The target is an endoribonuclease from Alcaligenaceae.

Target sequence: MSAPLTVTLPGAVHSLPFSPALVWGGLVFVSGQVGKHPVSDAFAEDIDAQTRQTLSNIKALLEAAGTSLDKALRMTIYMTDMQNEFAAMNAVFKEFFHGALPARSTVGISHLAKPGLKIEIDLVAYKD

Starting minibinder: QPLDLSTEELIVILWDLYFENDARGARAAAAAEESDDEDARDEYRRNEALSSFILQIIIRLASQ

Structure prediction before any mutation:
Amino acid sequence: MSAPLTVTLPGAVHSLPFSPALVWGGLVFVSGQVGKHPVSDAFAEDIDAQTRQTLSNIKALLEAAGTSLDKALRMTIYMTDMQNEFAAMNAVFKEFFHGALPARSTVGISHLAKPGLKIEIDLVAYKD
Amino acid sequence: QPLDLSTEELIVILWDLYFENDARGARAAAAAEESDDEDARDEYRRNEALSSFILQIIIRLASQ
């Protein structure tokens, strides 16, 4: 069995001690993605925009890995204000999924790595 | 004088286009499922193809 293949978003800043995604054995493991632009590192204040950016970053990573968002198997959503923002997050999430839905957990947490970040999502997908 | 963009600046512009187009596609796909709207389905397909094309351009530029 071959070693995992690392996948990154082109042009993204290289600063953190983890792989954005790994491909191994027909599976794709995606590190927690946040609602930051991959090159400029900018992010919006509101949950709607951060959720959209997070899911778009994931979609781009999966495509670069040779798969797609509709092949997501398991997703975990971490939110800093789940009680007040869950419905808005969920509305944006629905825009990105058009058939079979992934298994999913959503949990409230105290903090993300940078102040102002509201959401982080990790996942496992399959690839044919 | 024409635009004199660095490769890095061009990649940022292309990412902005990618994300803007991807958001449009997600809305079109949602509308197509809710209302069985053939025009929204066609818009989704066009947006998916364009997003994939933009990503391929970004990949090639970053590998130069």

Every structure and outcome here is computed rather than measured, with each effect judged by comparing predicted interfaces.

## Round 1: Position 33

Consider p.Glu33Lys, which is predicted to leave binding about the same. Glu33, on the binder's first helix, rests against the target's loop residue His98, while lysine finds no lasting partner. That contact appears dispensable, and the starting sequence remains the working design.

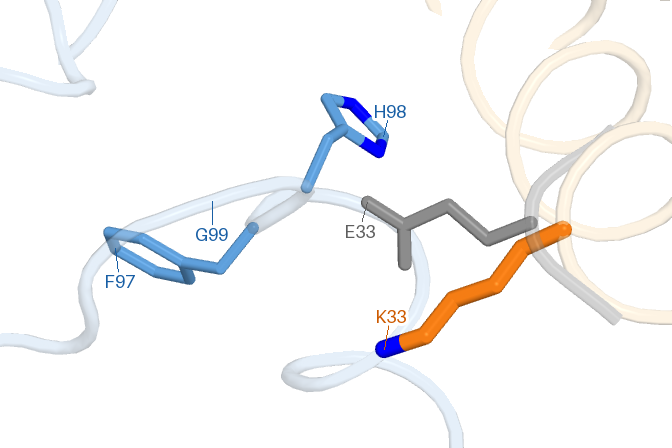
The p.Glu33Lys substitution near target Phe97, His98 and Gly99, with the old side chain gray, the new one orange and target residues blue. These views use one predicted model apiece and draw its polar contacts as dashes; the discussion ignores those that don't recur across predictions.

## Round 2: Position 55

Against the working design, the p.Leu55Asp variant is predicted to bind far more weakly. Leu55, on the second helix, lies against target Glu63. The variant cannot be placed reliably, so its contacts are unknown, but replacing a hydrophobic side chain with an acid beside another acid is a plausible cause. Leucine stays.

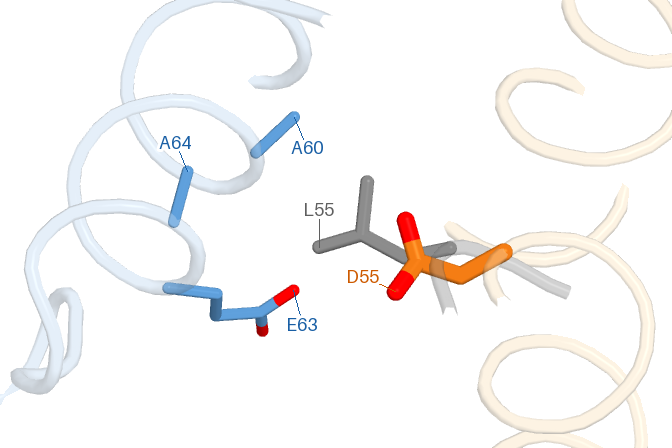
The p.Leu55Asp substitution with target Ala60, Glu63 and Ala64.

## Round 3: Position 23

Following p.Ala23Pro, predicted binding is reduced. Ala23 sits within the first helix, touching target Arg52, and this variant also lacks a dependable binding orientation. Proline cannot donate a backbone hydrogen bond and may distort the helix. Alanine stays.

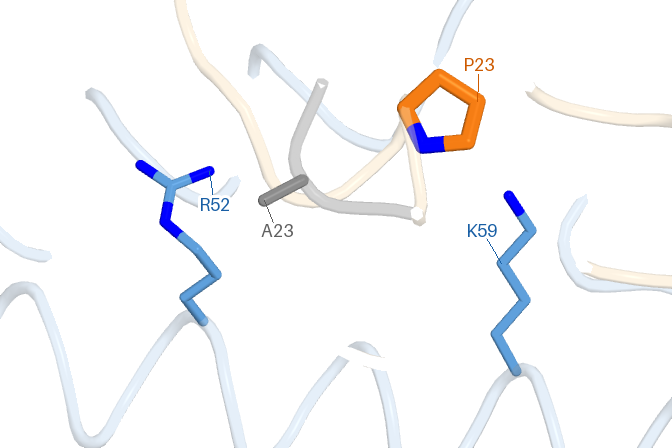
The p.Ala23Pro variant laid onto the earlier design's pose, with target Arg52 and Lys59.

## Round 4: Positions 29 and 59

The binder takes p.Ala29Lys and p.Ile59Met together, and its predicted affinity holds roughly steady. Lys29 meets target His98 as alanine does. Met59, on the second helix, keeps isoleucine's contact with target Pro10 and also reaches Ala64. The longer side chains bring no net benefit, and neither is kept.

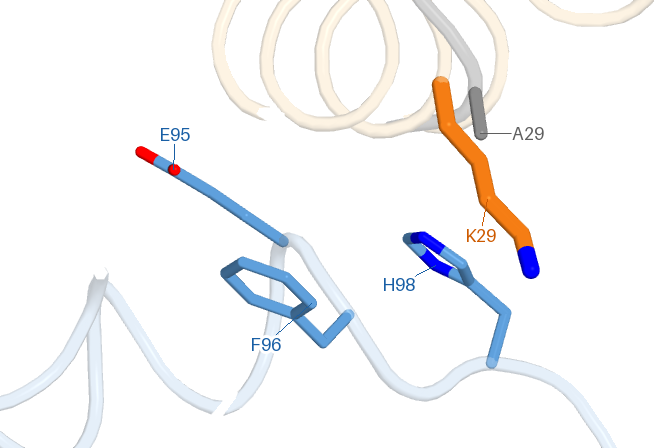
The p.Ala29Lys substitution with target Glu95, Phe96 and His98.

## Round 5: Position 30

With p.Ala30Leu, the binder is predicted to hold the target more firmly. Ala30, on the first helix, only grazes target Glu95 and His98, whereas leucine settles against Lys94 and Glu95. The carbon stems of these charged residues probably offer a surface that alanine is too short to cover. Leu30 enters the working design.

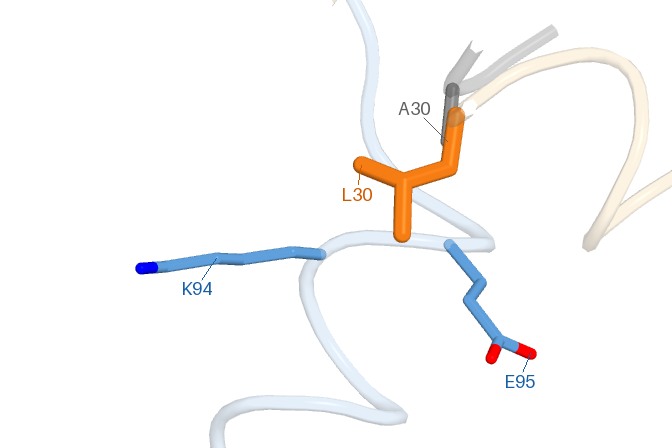
The p.Ala30Leu substitution with target Lys94 and Glu95.

## Round 6: Position 12

Consider p.Val12Ala, which makes little difference to predicted binding. Val12, early in the first helix, leans on the target's loop residue Val39, which alanine scarcely reaches. This hydrophobic contact seems to contribute little. The working design keeps valine.

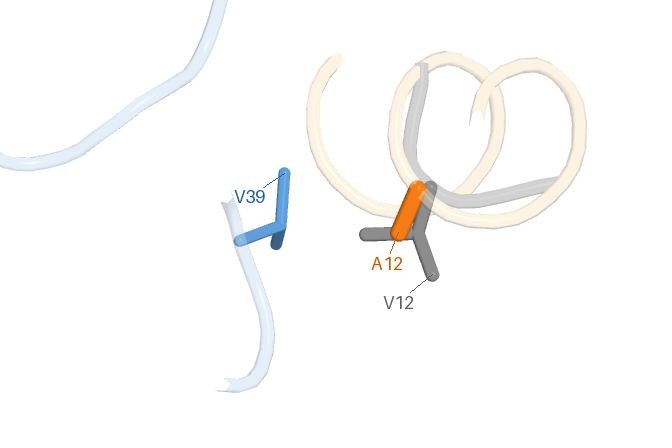
The p.Val12Ala substitution with target Val39.

## Round 7: Position 18

The p.Tyr18Lys variant is predicted to bind more tightly than the working design. Tyr18, on the first helix, rests against target Ala60, while lysine forms a salt bridge with Glu63. Pairing with that acid likely outweighs losing the ring, even though binder Asp22 loses its hydrogen bond to target Ser56 and binder Leu30 slips off target Lys94. Lys18 is carried forward.

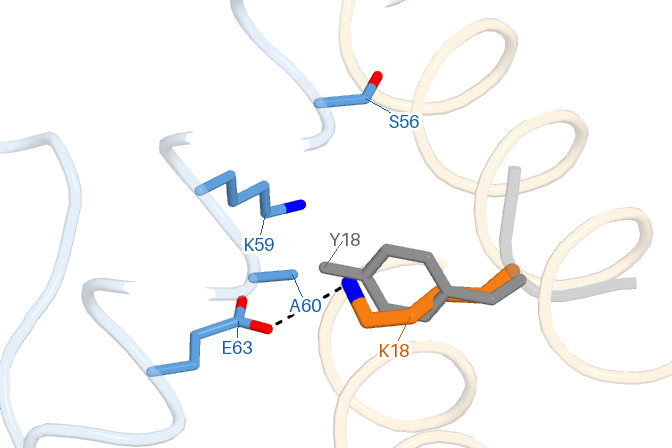
The p.Tyr18Lys substitution with target Ser56, Lys59, Ala60 and Glu63.

## Round 8: Positions 16 and 59

Following p.Asp16Glu and p.Ile59Leu, predicted binding is reduced. Glu16 preserves aspartate's hydrogen bond from the first helix to target His37, and Leu59 still meets target Pro10. The contacts do not explain the decline, and neither substitution can be singled out. Both are dropped.

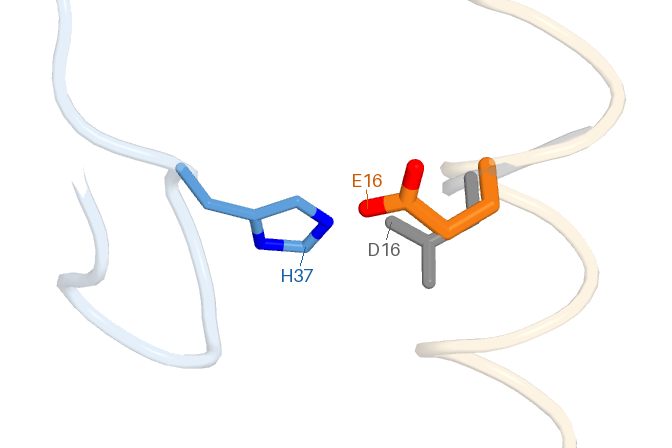
The p.Asp16Glu substitution with target His37.

## Round 9: Position 19

When p.Phe19Gln is introduced, predicted affinity falls. Phe19 extends from the first helix across the target's loop residues His37 and Pro38 and its helical Gln53 and Ser56. Glutamine offers only a hydrogen bond to Gln53, apparently poor compensation for the ring's broad coverage. Phenylalanine stays.

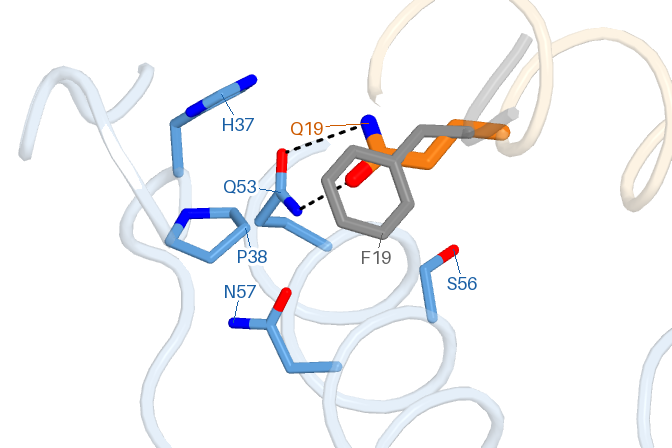
The p.Phe19Gln substitution with target His37, Pro38, Gln53, Ser56 and Asn57.

## Round 10: Positions 19 and 44

With p.Phe19Lys and p.Tyr44Lys, the modelled binder holds the target far less firmly. Lys19 hydrogen-bonds to target Gln53 and touches Ser56, but leaves His37 and Pro38. On the second helix, Lys44 gives up tyrosine's contact with target His98. Binder Asp16, Ala26 and Leu30 also lose their links to target His37, Phe96 and Glu95, respectively. Removing both rings seems to loosen the interface widely, though their shares cannot be separated. Neither substitution is kept.

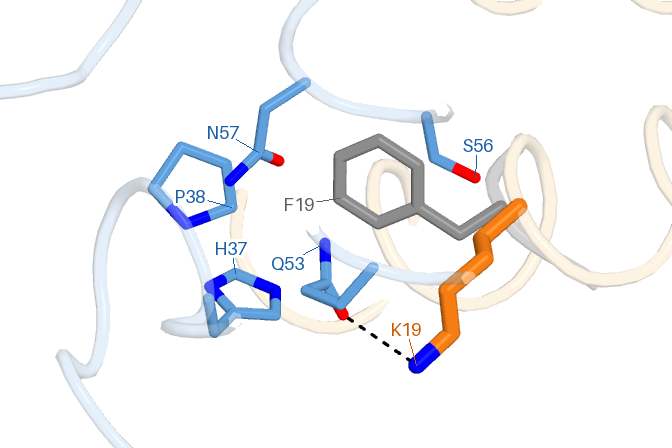
The p.Phe19Lys substitution with target His37, Pro38, Gln53, Ser56 and Asn57.

## Round 11: Positions 48 and 58

Consider p.Glu48Gln and p.Ile58Ala, both on the second helix, which together worsen predicted binding. Glu48 forms a salt bridge with target Lys59, despite lying near the similarly charged Glu63, and glutamine reduces this to a hydrogen bond. Ala58 still touches target Pro10 with a smaller side chain, while binder Phe19 shifts from target Pro38 toward Arg52. Lost charge or lost bulk could be responsible, and the pair is set aside.

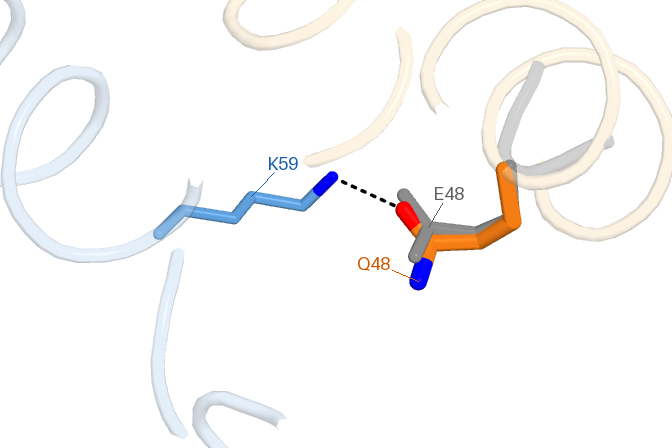
The p.Glu48Gln substitution with target Lys59.

## Round 12: Positions 29 and 48

The variant with p.Ala29Thr and p.Glu48Asp is predicted to bind far more weakly than the working design. Thr29 still meets target His98, Asp48 retains the salt bridge to target Lys59 near Glu63, and binder Ser51 gains a hydrogen bond to that lysine. These contacts leave the loss unexplained. Both new residues suit helices less well than the old ones, which may contribute. Neither is kept.

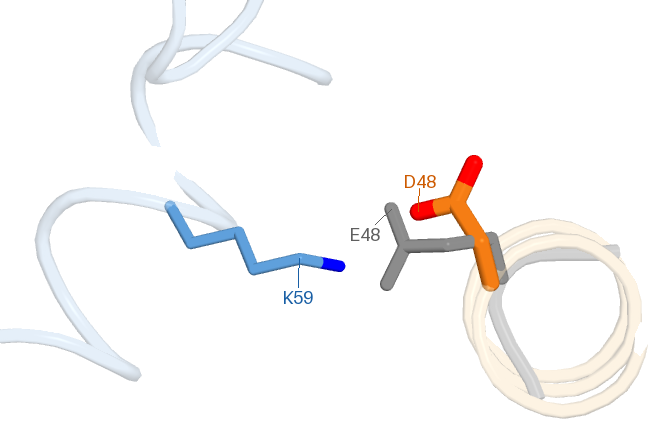
The p.Glu48Asp substitution with target Lys59.

## Round 13: Position 33

Following p.Glu33Ala, predicted binding is essentially unaltered. Alanine only brushes target His98, where glutamate makes fuller contact. As in round 1, the binder seems not to depend on this side chain. The working design retains Glu33.

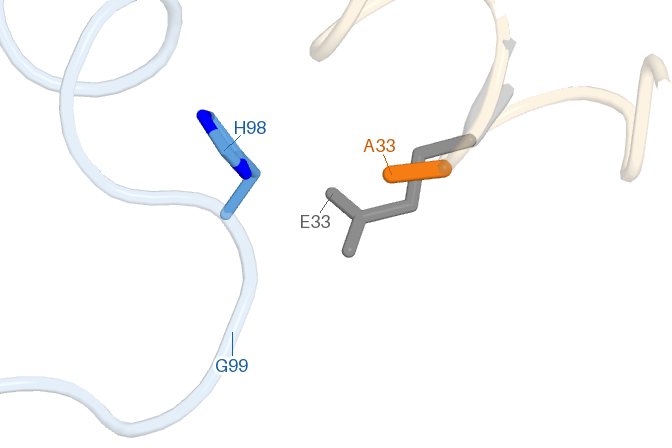
The p.Glu33Ala substitution with target His98 and Gly99.

## Round 14: Positions 33 and 48

The binder takes p.Glu33Gly and p.Glu48His, and its predicted affinity falls. Gly33 loses touch with target His98. His48 gives up the salt bridge and only skims target Lys59 and Glu63, although binder Ser51 gains a hydrogen bond to that lysine. The tolerance seen at position 33 casts suspicion on position 48, but glycine could also weaken the first helix. Both are dropped.

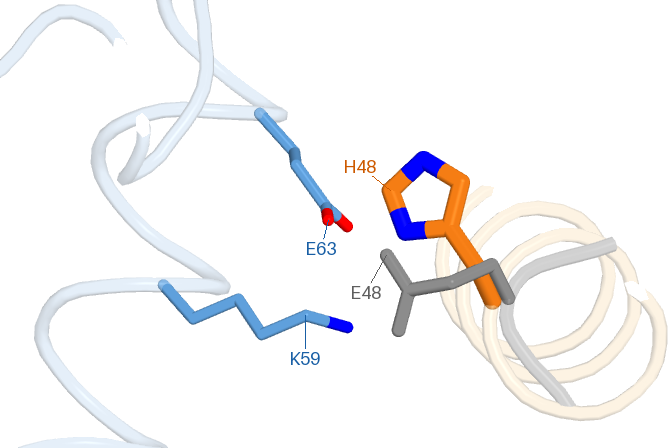
The p.Glu48His substitution with target Lys59 and Glu63.

## Round 15: Positions 27 and 29

With p.Arg27Lys and p.Ala29Gly, both on the first helix, the binder is predicted to hold the target more firmly. Lys27, like arginine, sits near the positive target Arg52, but it also lies against Glu95. Gly29 has only slight contact with target His98. Binder Asp22 regains its hydrogen bond to target Ser56, binder Leu30 returns to target Lys94, and binder Phe19 trades target Pro38 and Ser56 for Arg52. The helix may be seating more favorably, though neither substitution can claim the gain alone. Both join the working design.

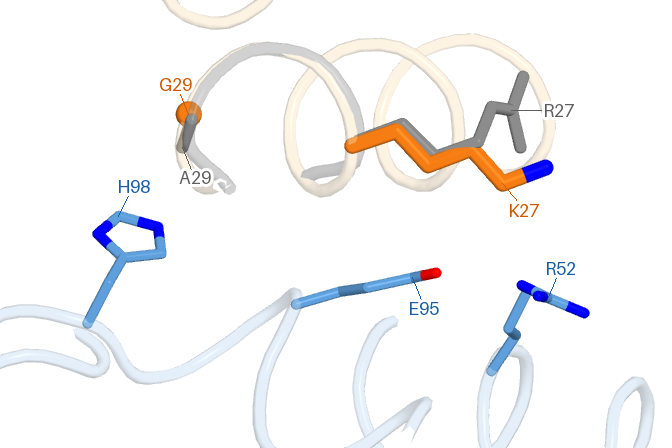
The p.Arg27Lys and p.Ala29Gly substitutions with target Arg52, Glu95 and His98.

## Round 16: Positions 44 and 48

Consider p.Tyr44Phe and p.Glu48Arg, which sharply worsen predicted binding. Without tyrosine's hydroxyl, Phe44 hardly reaches target His98, and Arg48 loses the salt bridge without finding another partner. Binder Phe19 recovers target Ser56, but binder Lys18 now lies near target Lys59. Surrounding that lysine with positive charge is a plausible penalty, though the weaker His98 contact may share the blame. Neither substitution is kept.

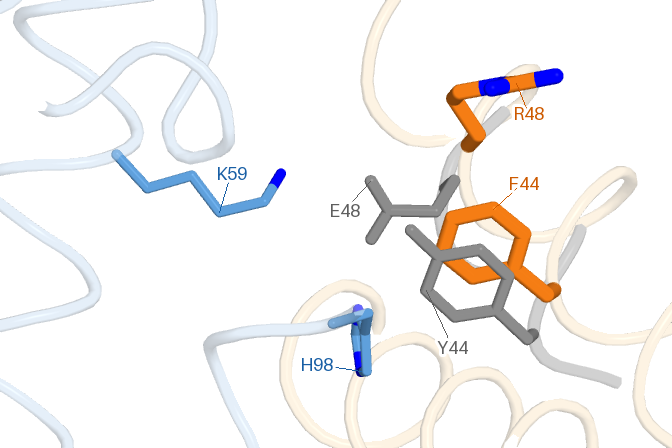
The p.Tyr44Phe and p.Glu48Arg substitutions with target Lys59 and His98.

## Round 17: Positions 27 and 55

Against the working design, the variant with p.Lys27Arg and p.Leu55Glu is predicted to bind far more weakly. Arg27 has the same neighbors as lysine. Leu55 by now spans target Pro10, Ala60 and Glu63, whereas glutamate abandons that packing and brings its charge close to Glu63. Binder Lys18 nears target Lys59, binder Asp22 loses target Ser56, and binder Phe19 moves from target Arg52 back to His37 and Pro38. Round 2 makes the acid at position 55 the likelier cause, although this pair does not isolate it. Both are dropped.

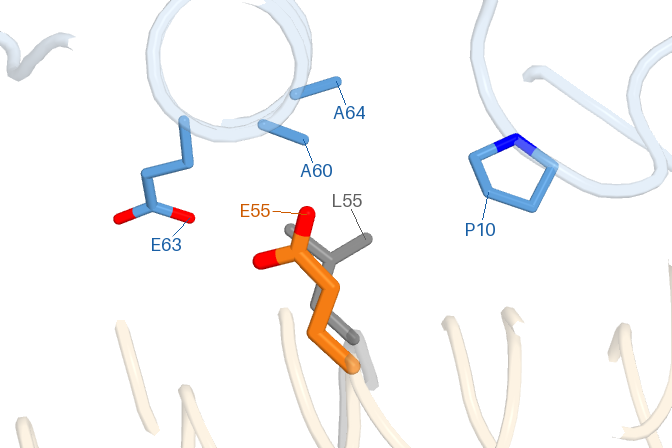
The p.Leu55Glu substitution with target Pro10, Ala60, Glu63 and Ala64.

## The resulting design

The best design overall comes from round 15 and carries p.Tyr18Lys, p.Arg27Lys, p.Ala29Gly and p.Ala30Leu. It is predicted to bind far better than the starting sequence, with a confidently modelled interface.

Final sequence: QPLDLSTEELIVILWDLKFENDARGAKAGLAAEESDDEDARDEYRRNEALSSFILQIIIRLASQ

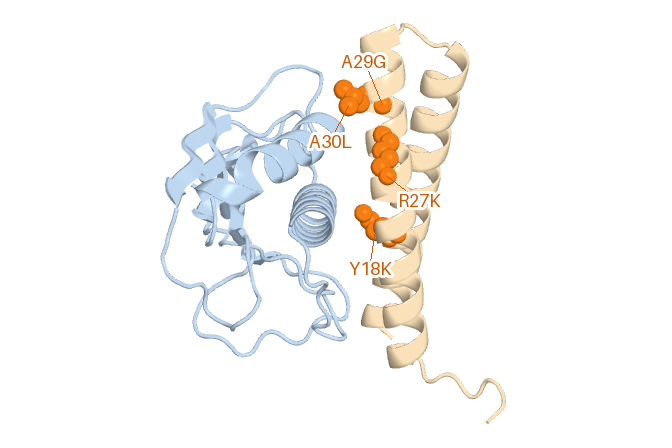
The final complex, with the target pale blue, the binder pale orange and side chains that differ from the start as orange spheres.

## What this target wants

The predictions favor hydrophobic coverage of the target's Pro10 loop and the helix around Ala60. Binder Trp15, never varied, spans both regions and also meets the His37 loop. Binder Leu55, Ile58, Ile59 and Ala62 gather around target Pro10. An aromatic ring at binder position 19 fares better than the polar replacements tried, and leucine is preferred to alanine at position 30, against target Lys94 and Glu95.

The favored charges complement the target's Lys59 and Glu63. Binder Asp22 and Glu48 form salt bridges with target Lys59, and every variant replacing Glu48 fares worse, although each carries a second substitution. Lysine is favored over tyrosine at binder position 18, but its salt bridge to target Glu63 is not evident in the final model. That model also has binder Asp16 hydrogen-bonded to target His37, binder Ser52 to target Glu63, and binder Glu34 paired with target Lys94. Binder Lys27 and Gly29 are supported only as a pair.

Binder positions 12 and 33 tolerate alanine, and 33 also accepts lysine. The predictions argue against an acid at position 55, proline at position 23, and giving up either the ring at position 19 or the glutamate at position 48.